# Side-chain changes in a minibinder against a Lachnospiraceae DUF6673 protein

A largely helical surface that mixes aromatic and aliphatic side chains with charges of both signs sets a binder two tasks: covering the nonpolar groups, and leaving the charged ones with partners or access to water. The site studied here, on a DUF6673 domain-containing protein from Lachnospiraceae, posed this problem for a 65-residue minibinder. All structures and binding outcomes were computed, and none was tested experimentally.

Target sequence: MFIWNGEKLAFNFLDADMMKKFNDASKEMWKELGEYEEKNVKDGMMGPEGVANESEIMSRFFDAVFGEGSADKIFTAKHDLTERTKAVKKLYSIRDSQLADHEKRVNELSKLLGAE

Starting binder: NSVPPITTLSLMLRVLREEYPGATDDELKEILKRVIDDPGALNRFMRRYFKALDAYDAAVAAAAQ

The predicted pose of the binder on its target:
Amino acid sequence: MFIWNGEKLAFNFLDADMMKKFNDASKEMWKELGEYEEKNVKDGMMGPEGVANESEIMSRFFDAVFGEGSADKIFTAKHDLTERTKAVKKLYSIRDSQLADHEKRVNELSKLLGAE
Amino acid sequence: NSVPPITTLSLMLRVLREEYPGATDDELKEILKRVIDDPGALNRFMRRYFKALDAYDAAVAAAAQ
């Protein structure tokens, strides 16, 4: 479950369709961020246009994972890059927790089966 | 402005420079492209990136207190 500004979006990374959506969206988001800054941002500094463009890149990430219009539902401002970065971090943290829980279950099963 | 703002790419390159300390910025950008195309490398990179972001956020919060 991903929750942002009271909006609840279903998220199960161990669902194969969701895993594919997340992985594909992640690759696209990181690619677009790197490409935009490489071409348009000098010396690690950017102005309002850069903030807007990277905010839109992150909004497309959420729309790809959760469906079109999702970013408009969960975010308070159209081009708040800080809010979007925190939301991306939170979603990655939820993914990591779901993977850790799965690995814990697999390790417990391995202990029961692999006495050797 | 006691802690300068950080862009996404600048933090990404900082994370990569820890593994490739002799690399130029152009070399790091090429490495990043290869990382993005390799699922295992991308996963390791993203974990390091968000750990570095946590450290940055903690530094900003400490400077504010």

The starting binder could not be placed on the target with confidence. Each candidate was made from, and compared with, the best design so far, called the baseline.

## 1. I36D and F50L

Putting I36D and F50L into the binder lowered its predicted affinity. The mutations placed a charge in helix 2 and removed an aromatic ring from helix 3. Neither baseline nor candidate had a reliable pose, so contacts could not explain the decline or divide it between the two. Both were discarded.

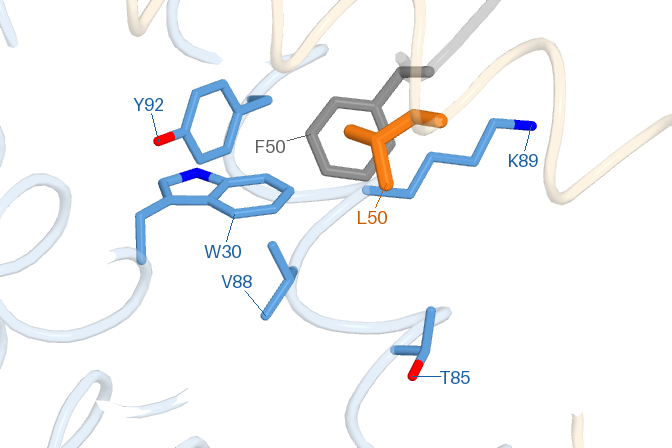
F50L is shown with target Trp30, Val88, Lys89 and Tyr92, with the old side chain in gray, the new one in orange and target residues in blue. Throughout, dashed lines are the polar contacts of just the one model drawn; only those that persist from model to model count as bonds in the text.

## 2. I36V

When I36V was introduced alone, the predicted verdict was little change. Valine kept the branched, nonpolar character of this helix 2 position with one carbon fewer. It rested against target Lys27 and Trp30, whereas the baseline offered no dependable contacts for comparison. Ile36 was retained.

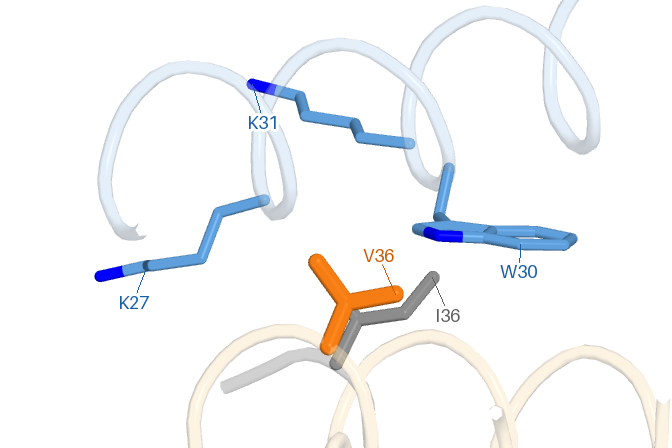
I36V is shown with target Lys27, Trp30 and Lys31.

## 3. D54L

D54L probably impaired binding, according to the prediction. It exchanged a carboxylate in helix 3 for a hydrocarbon side chain incapable of ion pairing. The position of the binder was uncertain both before and after, so no particular lost contact could be blamed. Asp54 stayed.

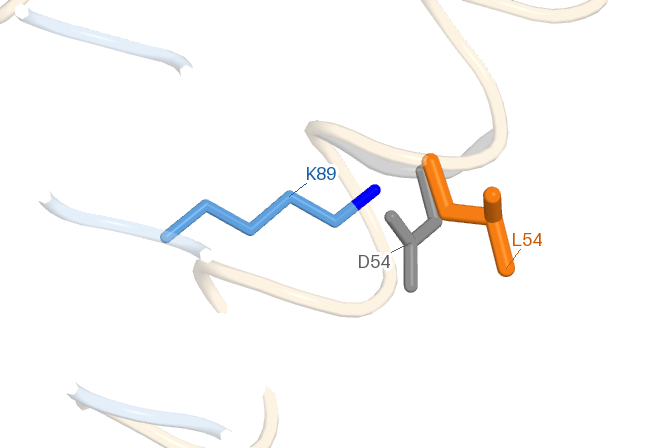
D54L is shown with target Lys89.

## 4. R47K

R47K improved predicted binding. The mutation kept a positive charge in helix 3 but replaced a broad guanidinium group with a compact amine. The binder now adopted a credible pose, in which Lys47 only grazed target Asp96. So slight a contact did not readily explain the gain. This candidate became the baseline.

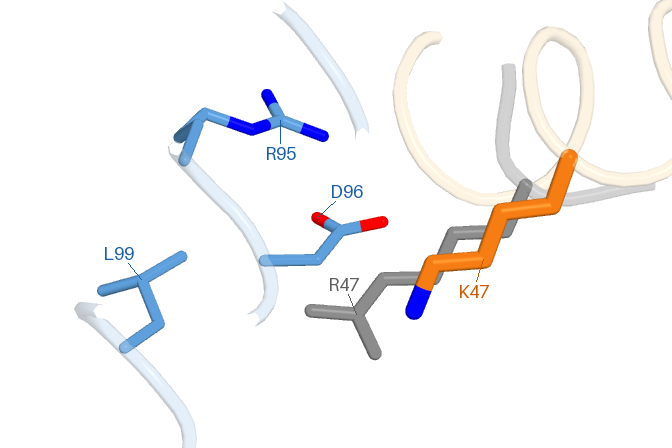
R47K is shown with target Arg95, Asp96 and Leu99.

## 5. K47E

As for K47E, the binder ended up with weaker predicted binding. The light contact between Lys47 and target Asp96 gave way to an uncertain pose. Repulsion between the two carboxylates was a plausible cause, although charge could not be the whole story, since arginine had also fared worse than lysine. Lys47 was kept.

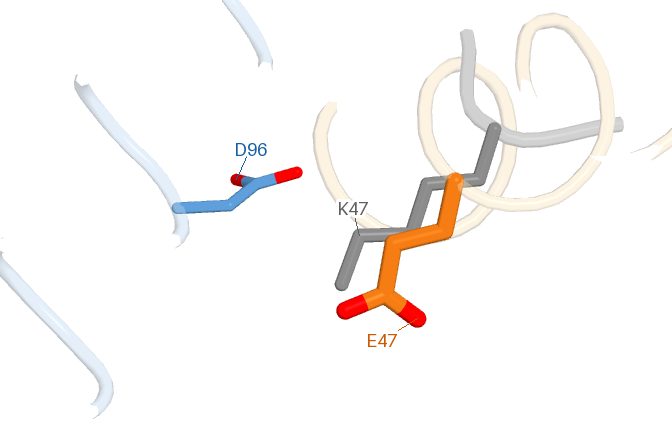
K47E is shown with target Asp96.

## 6. P5W and F50Q

With P5W and F50Q in the binder, predicted affinity fell sharply. In the baseline, the loop residue Pro5 lay against target Met45 and formed a main-chain hydrogen bond with target Met46, while Phe50 contacted target Trp30, Val88 and Lys89. The candidate had no dependable pose. Either a bulky indole in the loop or a polar amide on the nonpolar patch might have been responsible, and both were dropped.

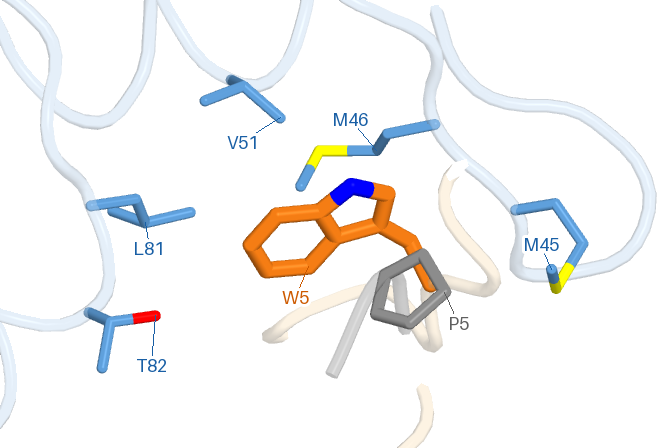
P5W is shown with target Met45, Met46 and Val51.

## 7. T8I and S10T

Once T8I and S10T were introduced, the predicted verdict was a large improvement. In helix 1, Thr8 had touched target Leu33 and hydrogen-bonded to target Glu54. Ile8 instead packed against target Trp30 and Leu33, with its backbone bonded to target Glu37. Ser10 had rested on target Gly44, whereas Thr10 only brushed Gly44 and Glu37.

The surrounding contacts also shifted. Binder Pro5 and Thr7 lost their main-chain bonds to target Met46 and Gly44, respectively, and Thr7 left target Val41 and bonded to Glu37. Binder Ile36 gained contact with target Lys27, and binder Pro39 with target Asn23. Added nonpolar burial at position 8 was an attractive explanation, but neither mutation was tested alone. Both entered the baseline.

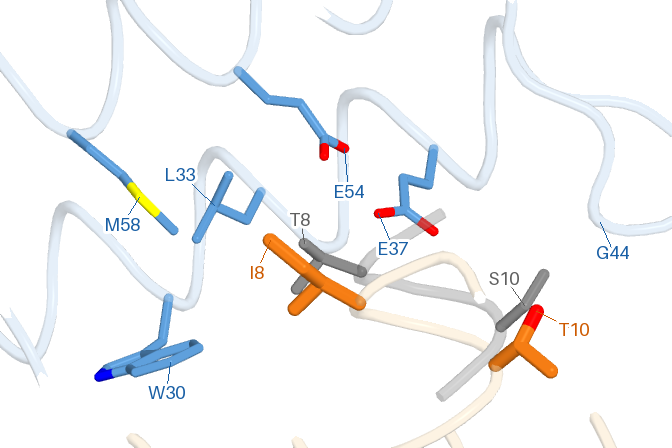
T8I and S10T are shown with target Trp30, Leu33, Glu37, Gly44 and Glu54.

## 8. Y49V

Y49V probably impaired binding severely, judging by the prediction. Tyr49, in helix 3, had packed against target Trp30, and with valine the binder could no longer be placed reliably. The short side chain presumably could not reach the indole, and its β-branching may also have suited the helix poorly. Tyr49 remained.

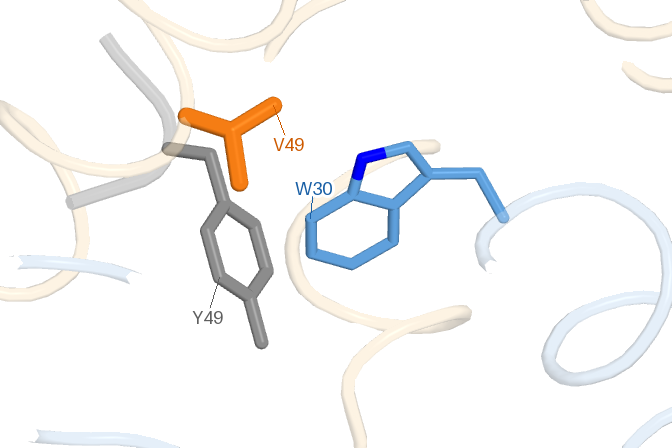
Y49V is shown with target Trp30.

## 9. R44E

R44E strengthened predicted binding. Neither arginine nor glutamate at this helix 3 position made a persistent contact with the target, and binder Met12 lost its packing on target Trp30. The contacts therefore did not explain the gain, which may have reflected overall charge or interactions within the binder. Glu44 was carried into the new baseline.

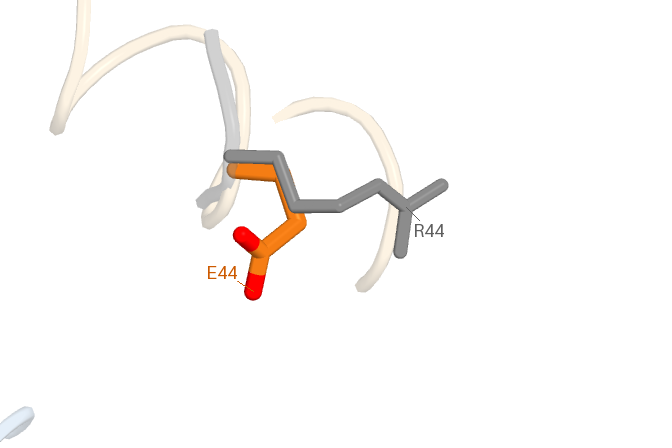
R44E is shown, with no target residue near enough to be drawn.

## 10. F50A

In the case of F50A, the binder was predicted to bind far worse. The Phe50 ring had bridged target Trp30, Val88, Lys89 and Tyr92, and trimming it to a methyl group left no trustworthy pose. This single mutation isolated the importance of Phe50, whose ring likely filled the space among those side chains. The baseline was unchanged.

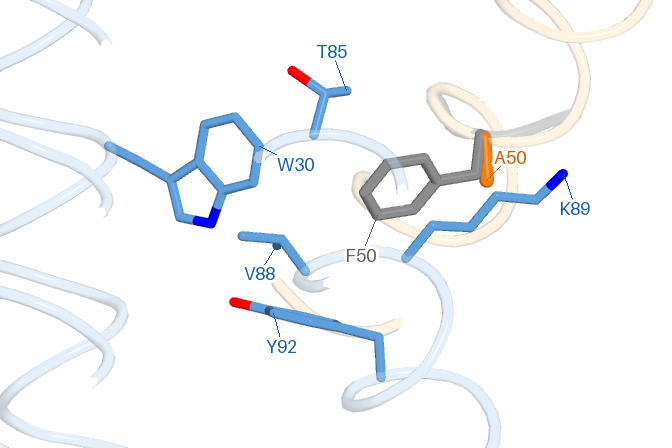
F50A, overlaid on the baseline pose, is shown with target Trp30, Val88, Lys89 and Tyr92.

## 11. D37P

Placing D37P in the binder caused a steep fall in predicted affinity. Asp37, in helix 2, had formed a salt bridge with target Lys27, which proline scarcely reached. Binder Lys29 also lost its packing against target Glu38. Proline lacks both a charge and a backbone amide hydrogen, so the lost ion pair and a distorted helix may each have contributed. Asp37 was retained.

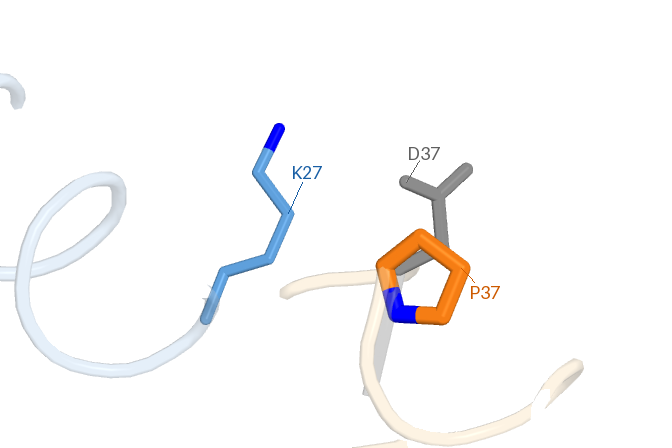
D37P is shown with target Lys27.

## 12. L42E

On introduction of L42E, the predicted verdict was impairment. Leu42, in helix 3, had sat against target Ser26 and Trp30. Glutamate instead contacted and hydrogen-bonded to target Tyr92 and formed a salt bridge with target Arg95, while binder Met12 returned to Trp30. The new polar bonds apparently did not repay the loss of leucine packing and the cost of stripping water from a carboxylate. Leu42 stayed.

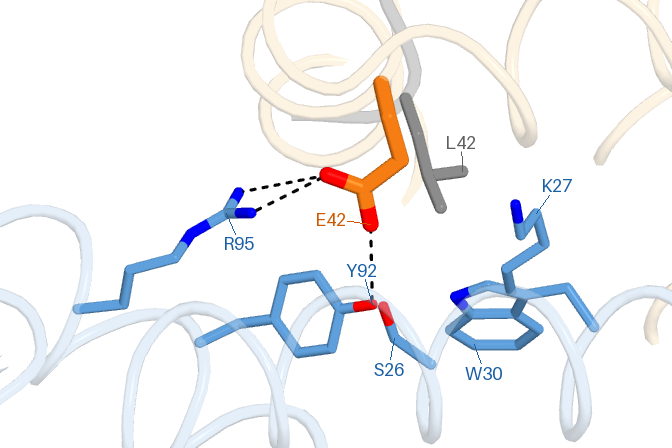
L42E is shown with target Ser26, Trp30, Tyr92 and Arg95.

## 13. F50Y and D54K

Together, F50Y and D54K probably impaired binding greatly, as modelled. The baseline had Phe50 among target Trp30, Val88, Lys89 and Tyr92, and Asp54 in a salt bridge with Lys89. The candidate lacked a credible pose. Tyrosine may have pushed a hydroxyl into a nonpolar space, and lysine may have repelled Lys89, but the effects could not be separated. Neither mutation was kept.

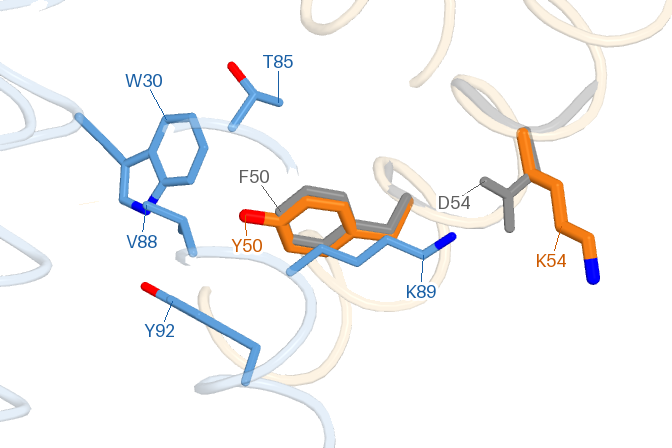
F50Y and D54K, overlaid on the baseline pose, are shown with target Trp30, Val88, Lys89 and Tyr92.

## 14. T10K and P39G

T10K and P39G greatly weakened predicted binding. Thr10 had lightly touched target Glu37 and Gly44, and Lys10 merely brushed Glu37. In helix 3, Pro39 had packed on target Asn23, whereas Gly39 only skimmed target Lys27. Binder Lys29 lost its packing and salt bridge with target Glu38, although binder Met12 and Leu42 gained contacts with target Trp30 and Lys27, respectively. Either mutation could have shifted the binder, and both were discarded.

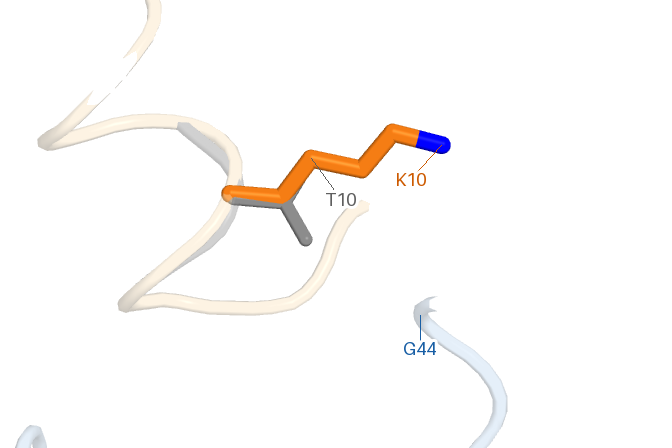
T10K is shown with target Gly44.

## 15. M46F

As for M46F, the binder came out with far weaker predicted binding. Phenylalanine at this helix 3 position contacted target Trp30 and Tyr92, just as methionine had. Elsewhere, binder Pro39 left target Asn23 and binder Met12 regained Trp30. These modest changes hardly explained so large a decline, but a rigid ring may have fitted the two aromatics less well than a flexible thioether. Met46 remained.

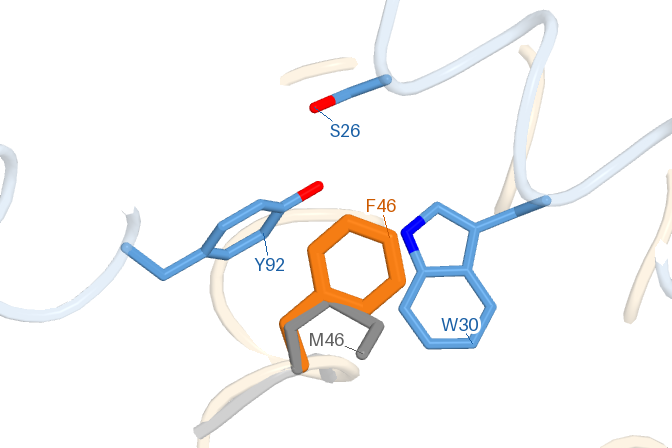
M46F is shown with target Ser26, Trp30 and Tyr92.

## 16. I36K

When I36K was put into the binder, predicted affinity dropped steeply. Ile36 had packed against target Lys27, Trp30 and Lys31, and the candidate had no reliable pose. The position seemed to need a nonpolar group against the indole and the lysines' hydrocarbon stems, without another positive charge. That reading also fitted the earlier tolerance of valine and the decline of the candidate containing Asp36. Ile36 was kept.

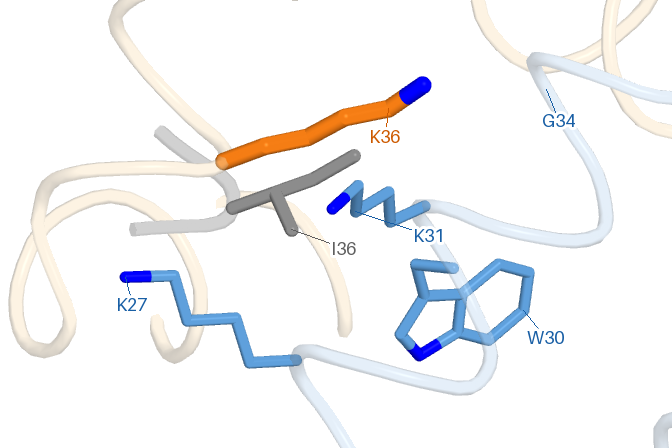
I36K is shown with target Lys27, Trp30 and Lys31.

## 17. L42F

With L42F introduced, the predicted verdict was severe impairment. Phenylalanine retained leucine's contacts with target Ser26 and Trp30, and binder Met12 again reached Trp30. However, binder Ile36, Pro39 and Asn43 lost their packing on target Lys31, Asn23 and Arg95, respectively. The larger ring may have propped the surfaces apart. Taken with L42E, this suggested that both size and nonpolar character mattered, and Leu42 was retained.

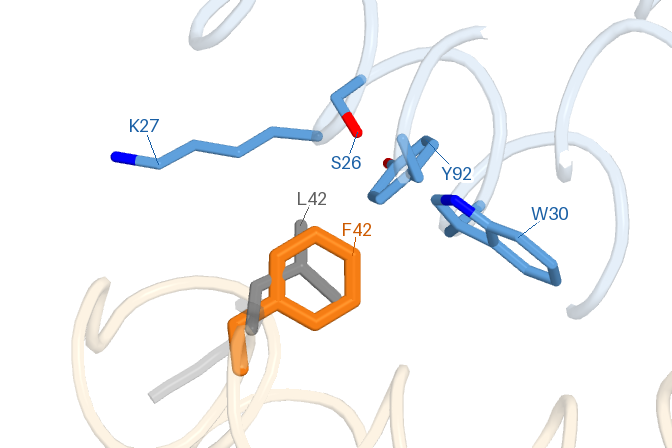
L42F is shown with target Ser26, Lys27, Trp30 and Tyr92.

## 18. P39V and N43Q

P39V and N43Q probably made little difference to predicted binding. In helix 3, valine preserved proline's contact with target Asn23. The longer Gln43 still lay against target Arg95 but lacked the hydrogen bond made by Asn43. That bond appeared dispensable, although opposing effects of the two mutations could not be excluded. The baseline stood.

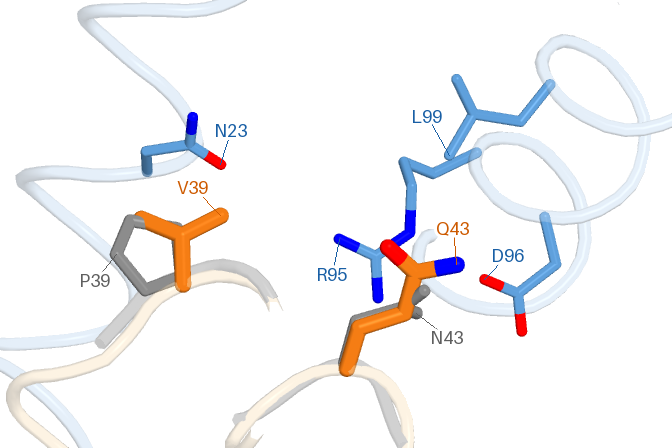
P39V and N43Q are shown with target Asn23, Arg95 and Asp96.

## The resulting design and the target's preferences

Candidate 9 was the best overall, carrying T8I, S10T, R44E and R47K. It had a confidently modelled interface and was predicted to bind far better than the starting design.

Final binder: NSVPPITILTLMLRVLREEYPGATDDELKEILKRVIDDPGALNEFMKRYFKALDAYDAAVAAAAQ

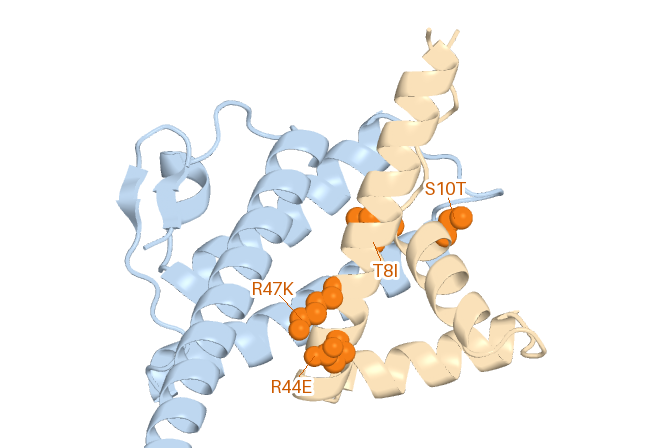
The final complex is shown with the target in pale blue, the binder in pale orange and side chains that differ from the start as orange spheres.

The predictions favored a closely fitted nonpolar surface around target Trp30, supplied by binder Ile8, Ile36, Leu42, Met46, Tyr49 and Phe50. Each part called for a particular shape: branched aliphatic side chains at 36 and 42, a flexible methionine at 46, and aromatic rings at 49 and 50, the last also reaching target Val88, Lys89 and Tyr92. Ile8 was favored in combination with Thr10.

Around this core, the preferred design paired binder Lys29, Asp37 and Asp54 with target Glu38, Lys27 and Lys89, respectively, while binder residues 7 to 9 hydrogen-bonded to target Glu37. Lys47 and Glu44 were also favored despite little or no direct contact, and positions 39 and 43 tolerated a joint change to valine and glutamine.

The predictions argued against charges at binder positions 36 and 42, phenylalanine at 42 or 46, small side chains at 49 or 50, proline at 37, leucine at 54 and glutamate at 47. On this surface, they favored preserving the fit around target Trp30 over trading it for extra polar bonds.